# A nanobody against the copper chaperone PCu(A)C

A protein surface of strands and loops poses a mixed chemical problem: its proline and aromatic rings offer nonpolar packing, while its polar groups need new partners if a binder displaces their water. The site studied here was such a surface on the copper chaperone PCu(A)C from Photobacterium damselae, and the binder was a nanobody (VHH).

Target sequence: MKQLVAFFLMLLSSSTWSSQAEHIFVENAWMPIAPTNSTVRAVYLSIQNNSDHLAKLTKVHSPNSQAIELHTHQHQDGMMKMRKLDYITIPANGKITLKPHGDHLMLFDFHTTDNFPITLEFADGSHITTTVKQTK

Starting nanobody: QLQLVESGGGLVQPGGSLRLSCEASGFTVSSVYMAWYRQAPGKQRELVALIGISGSTFYADSVKGRFTISRDNAKNTVYLQMNSLRPEDTAIYYCAKMDYGSGGRRKTYWGKGTPVTVSS

Backbone model:
């Protein structure tokens, strides 16, 4: 009886440790240089997932941007097109890199010349915040 | 009903310190993203500091090492400790609650602001 109650409480506690974001590491978040008046900007970064389960990045937000979209470049009929994604999958025990000519974050109505925070939100509602460095 | 009430602003000499308070009602400060912004005369409102749900923080480069954002969950209050104040810190300081609802668009709820003047 008492051991079952303690074990049950321990299981409830462990559920807070298995969030998607808890096993995520974000590296090298950066924003390329753009014209001074540009309010639409791109951000690139790497995401490593140290979990045995895939993670899905579903939303990104920042106090410095009105909205952030997940975008990809697609080749269709010999043309390169940018498309909004509903999510980006990070494989179990895997790494993805958002880079020029690939998947990227598109920031709308962006206003700052400083480094700035972005928050990545995953499909389970968990989140991680990282600093984006602006390139000269 | 949702309210954000800033206090603690005033006139201070360069090198001095102030502590701003933002008392929240209608929501829990630890369950949302909270920030301090400031607006100097003739300038756009700018992010000063952010505290996230997990308690992680971010600071604008211009205030890093001088300002500290914190919260007291028992008092439902967010603070901005401002040290080594400079004339360029003169602004109206706003507490902000930020929601990022479905669709990912930012919605910001502002306090009335508290003025800070740094001058000799």

All structures were computer models, and all outcomes were predictions from scoring them, not measurements. Each round tested one swap on the template, meaning the best design up to that point. Residues are numbered sequentially along each chain, not by an antibody scheme.

## CDR3 along the target's His61 to Ala67 stretch

Round 1 tested Tyr100Gly in CDR3, where the tyrosine lay against target His61 and Ser62. The variant scored far below the template. It could not be placed on the target with confidence, but lost ring packing and a looser loop were both plausible costs.

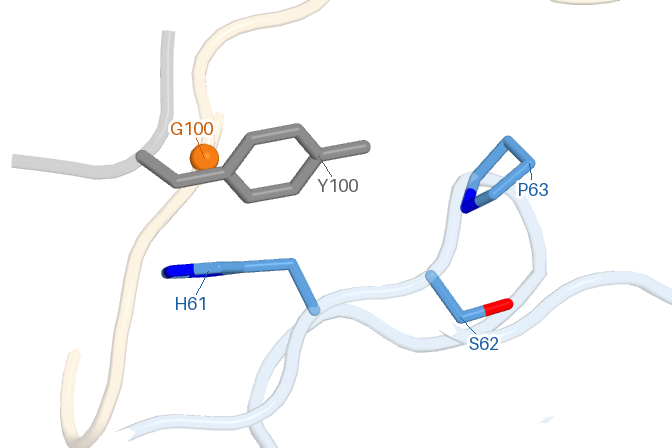
Tyr100Gly, with the old side chain in gray, the new residue in orange, and target His61, Ser62 and Pro63 in blue. These views use one predicted model apiece and draw its polar contacts as dashes; the description keeps to bonds found in a majority of the models.

In round 2, Tyr100Trp enlarged the ring that met target His61 and Ser62. Predicted affinity was lower. No reliable binding arrangement emerged, though the milder loss than with glycine suggested that another aromatic ring could partly stand in for tyrosine.

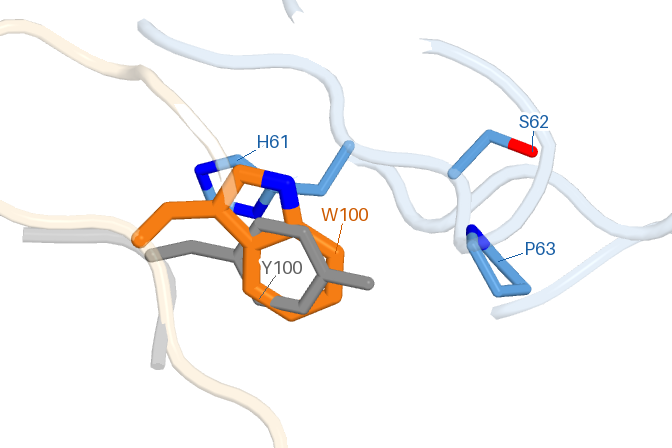
Tyr100Trp beside target His61, Ser62 and Pro63.

Round 3, Tyr100Leu, exchanged the same ring at target His61 and Ser62 for a branched aliphatic chain. The swap was predicted to be very damaging. The modelled complex was again uncertain, but hydrophobicity alone appeared insufficient here.

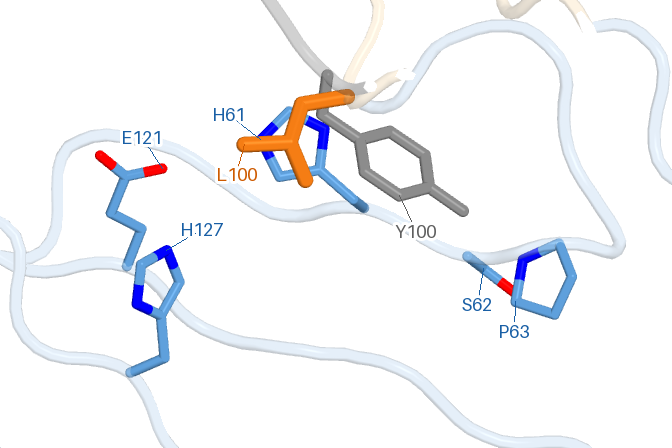
Tyr100Leu with target His61, Ser62, Pro63, Glu121 and His127.

Round 4 made Arg105Leu, replacing a CDR3 arginine that rested on target Ala67. Predicted affinity was much lower. There was no dependable model of the new contacts, and the old contact with alanine did not readily explain so large a loss.

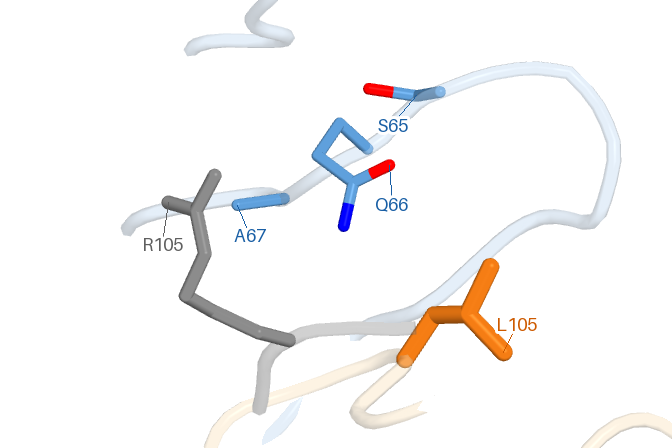
The Arg105Leu variant laid onto the earlier design's pose, with target Ser65, Gln66 and Ala67.

Round 5 tested Arg106Asn. The arginine had packed against target Pro63 and Gln66 and hydrogen-bonded to the Pro63 backbone, while its own backbone bonded to Gln66. The variant scored far below the template. Its position on the target was unresolved; asparagine, though polar, may have lacked the necessary reach or charge.

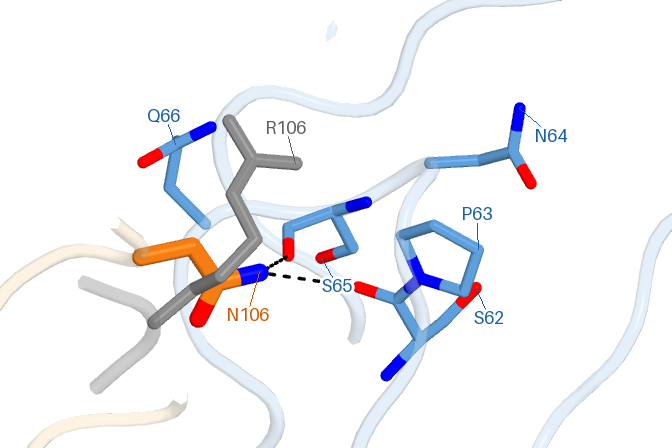
Arg106Asn beside target residues Ser62 through Gln66.

## Around target Pro117 and Pro63

In round 6, Phe58Trp changed a CDR2 ring that lay on target Phe116, Pro117 and Thr131. The swap was predicted to be advantageous and entered the template. Tryptophan kept the packing on Phe116 and Pro117 and formed a hydrogen bond to Thr131, so its broader ring and NH donor probably suited this partly polar patch. Nearby, Glu46 replaced Asp61 as the binder's negative charge close to target Asp114.

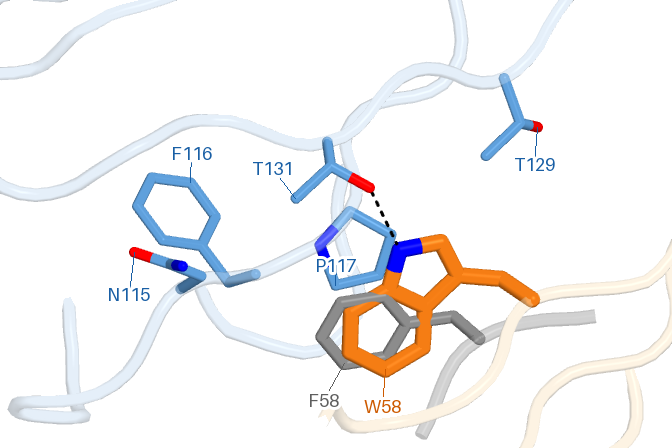
Phe58Trp with target Asn115, Phe116, Pro117, Thr129 and Thr131.

Round 7 made Met98Asn in CDR3, where methionine leaned on target Pro63. The variant scored above the template and replaced it. Asparagine only grazed Pro63, and a hydrogen bond from binder Arg106 moved from the backbone of target Pro63 to that of Ser65. The shorter, polar residue may have let the loop settle differently, although its own contacts did not explain the gain.

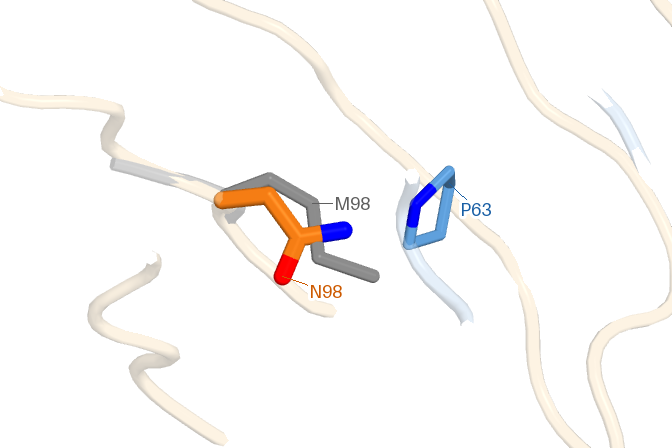
Met98Asn next to target Pro63.

Round 8 tested Trp58Tyr. In the current template, the tryptophan covered target Asn115, Phe116 and Pro117 and bonded to Thr131. Predicted affinity was lower. Tyrosine hydrogen-bonded to the backbones of Asn115 and Phe116 and packed against Phe116, Pro117 and Thr131, but made no bond to Thr131. Binder Leu50 also lost touch with target Pro117, as did binder Arg105 with target Gln66. The new bonds apparently did not repay these losses.

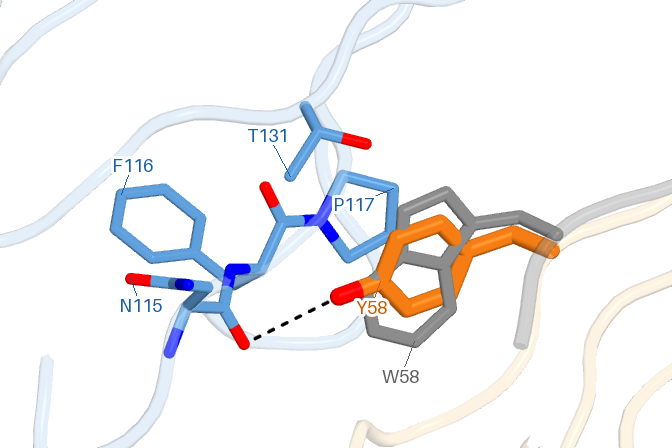
Trp58Tyr with target Asn115, Phe116, Pro117 and Thr131.

## Across the three CDRs

In round 9, Ser102Tyr replaced a CDR3 serine that only brushed target Lys59. The swap was predicted to be tolerated, scoring about level with the template, and was not kept. Tyrosine found no stable partner, and the contacts of binder Gly101 with target Lys59 and binder Trp58 with target Asn115 disappeared. Neither seemed essential.

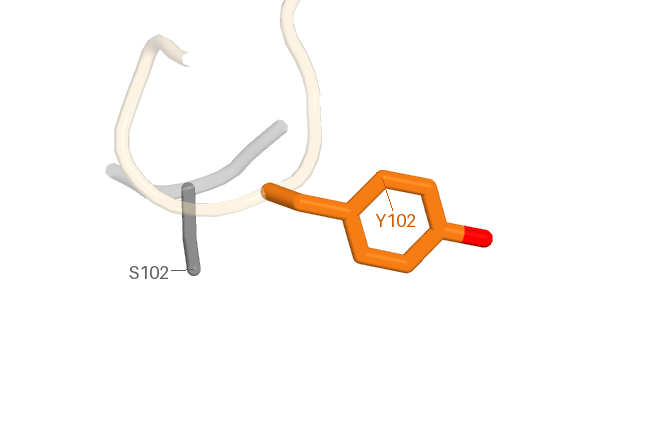
Ser102Tyr, with the old binder laid onto the new pose and no target residue near enough to draw.

Round 10, Arg106Gln, changed the side chain that now lay along target Pro63 and Gln66 and bonded to the Ser65 backbone. The variant scored far below the template. Glutamine preserved that packing and the backbone bonding to Gln66, but bonded to Pro63 instead of Ser65, while binder Trp58 lost target Asn115. With so much retained, arginine's charge or length was the likely missing ingredient.

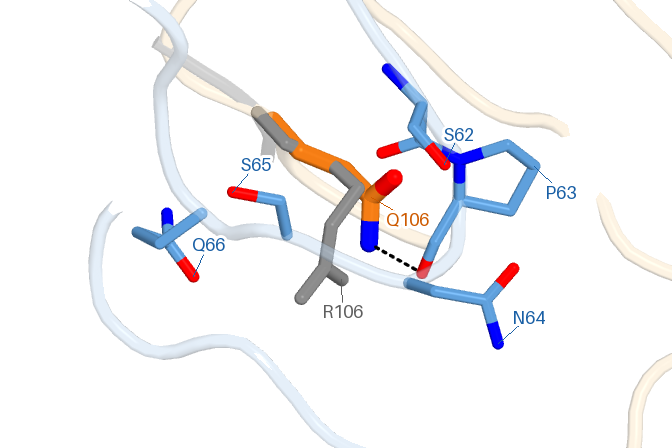
Arg106Gln beside target residues Ser62 through Gln66.

Round 11 made Trp58Val, removing the ring that spanned target Asn115 to Pro117 and bonded to Thr131. This was predicted to be strongly damaging. Valine reached only Pro117, binder Leu50 came away from that proline, and several CDR3 contacts rearranged. A small branched side chain probably left too much of the patch uncovered.

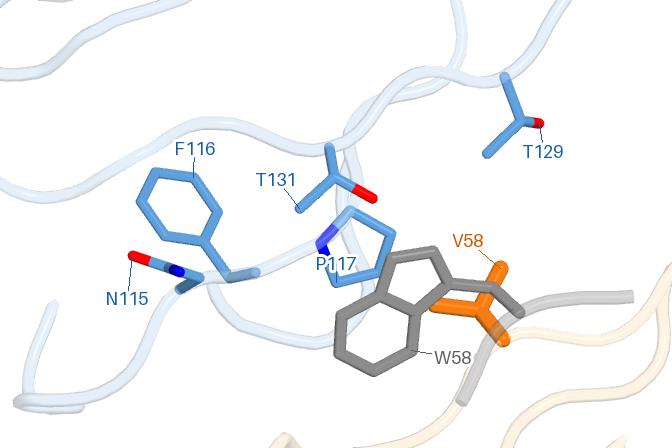
Trp58Val with target Asn115, Phe116, Pro117, Thr129 and Thr131.

Round 12 tested Tyr33Leu in CDR1, where the tyrosine packed against target His61. Predicted affinity was far lower. Leucine still touched His61, and the only contact lost was between binder Trp58 and target Asn115. That explained little, though a flat aromatic ring may fit against histidine better than leucine does.

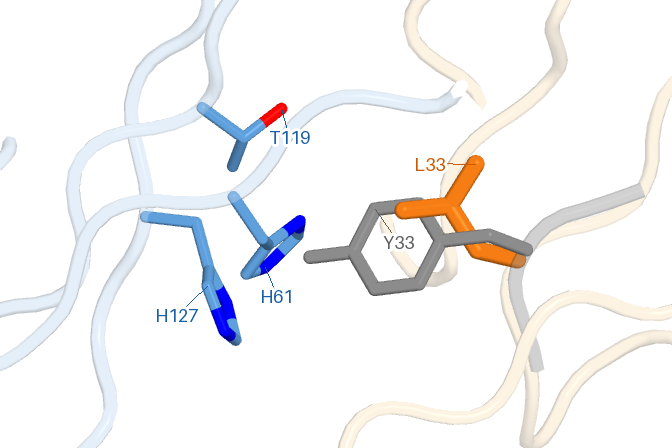
Tyr33Leu with target His61, Thr119 and His127.

## CDR3 around target Ser62

In round 13, Arg106Ser shortened the residue that engaged target Pro63, Ser65 and Gln66. The variant scored far below the template. Modelling gave no trustworthy complex, but together with asparagine and glutamine, serine suggested that a neutral hydrogen-bonding group could not replace the long, charged arginine.

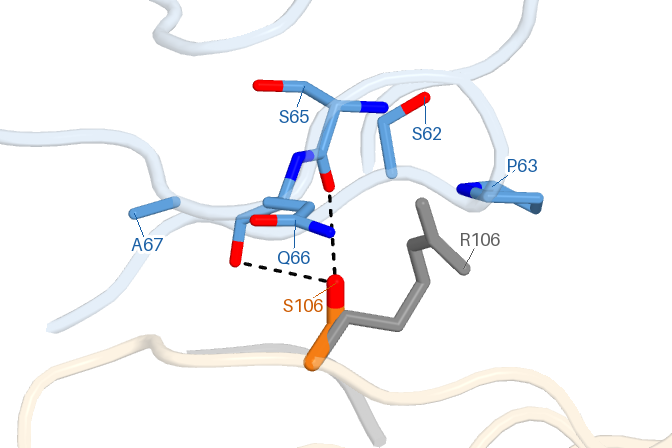
Arg106Ser with target Ser62, Pro63, Ser65, Gln66 and Ala67.

Round 14 made Tyr100Arg. In this template, the tyrosine lay on target His61 and Ser62 and also hydrogen-bonded to the Ser62 backbone. The swap was predicted to be severely damaging. The new contacts could not be assigned reliably; a flexible cation was presumably a poor substitute for a rigid, neutral ring.

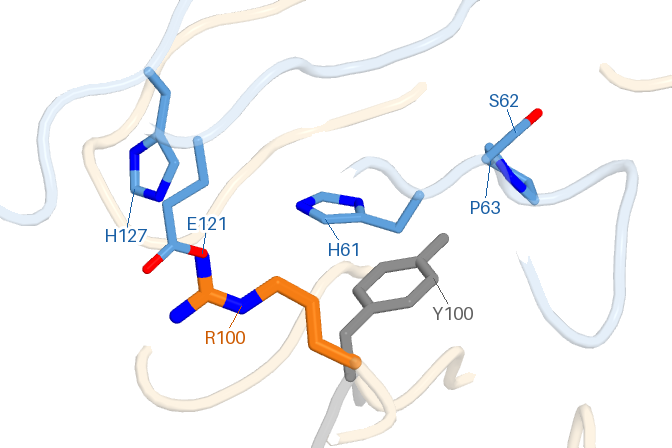
Tyr100Arg with target His61, Ser62, Pro63, Glu121 and His127.

Round 15, Tyr100Val, put a compact nonpolar residue in place of that ring at target His61 and Ser62. Predicted affinity was much lower. Valine touched His61 but not Ser62, and binder Gly101 lost its backbone bond to target Lys59. Binder Arg106 gained bonds to the backbones of target Ser62 and Pro63, which apparently could not offset the missing ring.

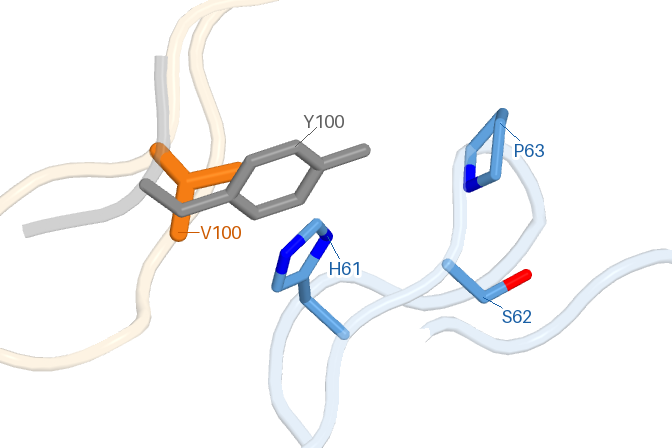
Tyr100Val beside target His61, Ser62 and Pro63.

## Glycines of CDR2 and CDR3

Round 16 tested Gly103Ser at a CDR3 position with no lasting target contact. The variant scored about the same as the template, which was retained. Serine made no consistent contact either, suggesting room for a small side chain but nothing for it to engage.

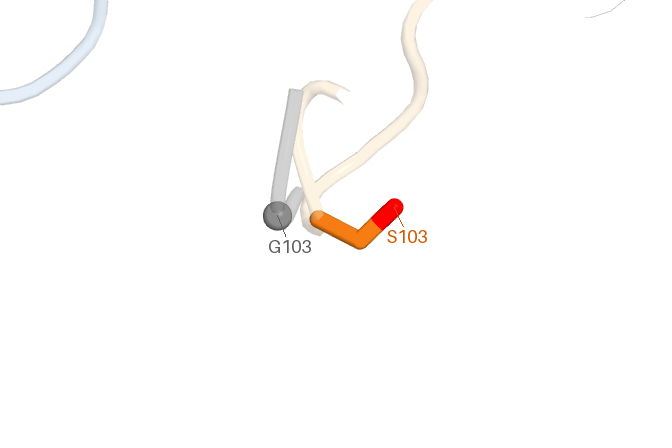
Gly103Ser, with no target residue close enough to draw.

In round 17, Gly52Thr added a side chain at a CDR2 position that likewise had no regular target partner. Predicted affinity was higher, and the variant became the template. Threonine lightly touched target His127 and Thr129. Hydrogen bonds appeared from binder Ser54 to target His127 and from the backbone of binder Tyr100 to target Lys59, while binder Arg105 left target Gln66. The benefit may have been largely indirect, with threonine steadying CDR2 and positioning its neighbours.

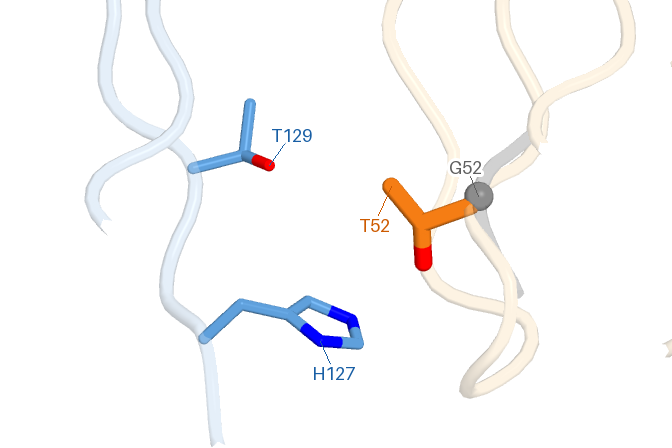
Gly52Thr near target His127 and Thr129.

Round 18 made Gly104Met, where the CDR3 glycine skimmed target Lys59 to His61 and Gln66 to Ile68. The variant scored far below the template. Methionine held no persistent contact with the target. Glycine's small size or backbone freedom probably allowed a close approach that methionine prevented.

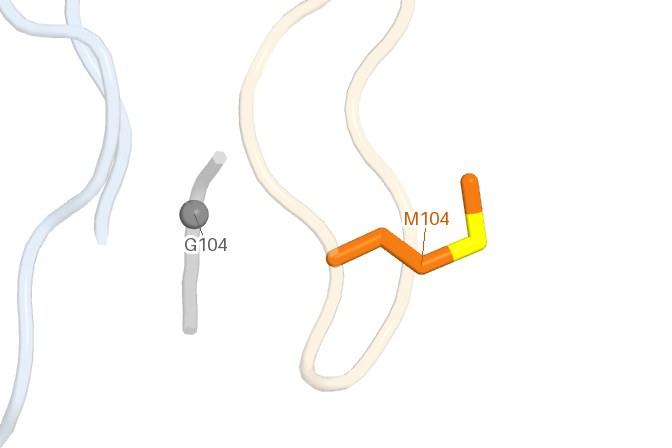
Gly104Met, with the old binder laid onto the new pose and no target residue within drawing range.

## The whole interface

The best design was Gly52Thr+Phe58Trp+Met98Asn. It scored far above the starting nanobody, and its interface was modelled with confidence.

Final nanobody: QLQLVESGGGLVQPGGSLRLSCEASGFTVSSVYMAWYRQAPGKQRELVALITISGSTWYADSVKGRFTISRDNAKNTVYLQMNSLRPEDTAIYYCAKNDYGSGGRRKTYWGKGTPVTVSS

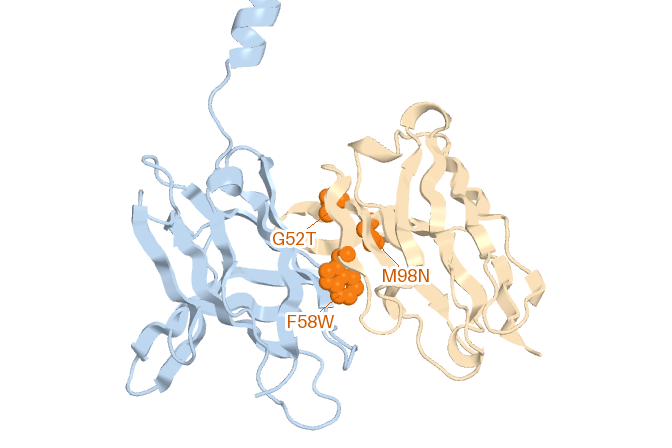
The final complex, with the target in pale blue, the binder in pale orange and the side chains that differ from the start as orange spheres.

The predictions favored aromatic rings on two patches of this target. Around target His61, they preferred tyrosine at binder positions 33 and 100; in the final model, Tyr33 also met target Thr119 and hydrogen-bonded to Glu121. Over target Asn115 to Pro117, they preferred tryptophan at binder position 58, combining broad packing with a hydrogen bond to target Thr131.

Along target Pro63 to Gln66, the favored partner was binder Arg106, which could both pack and bond to the backbone. Binder Tyr37, Leu47 and Leu50 also contacted target Pro63, but were never varied. Modest polar residues were favored in supporting roles in the binder: threonine over glycine at 52, and asparagine over methionine at 98.

The predictions argued against nonaromatic residues at binder positions 33, 58 and 100, shorter neutral residues at 106, leucine in place of Arg105, and bulk in place of Gly104. Positions 102 and 103 accepted the swaps tested without any predicted gain.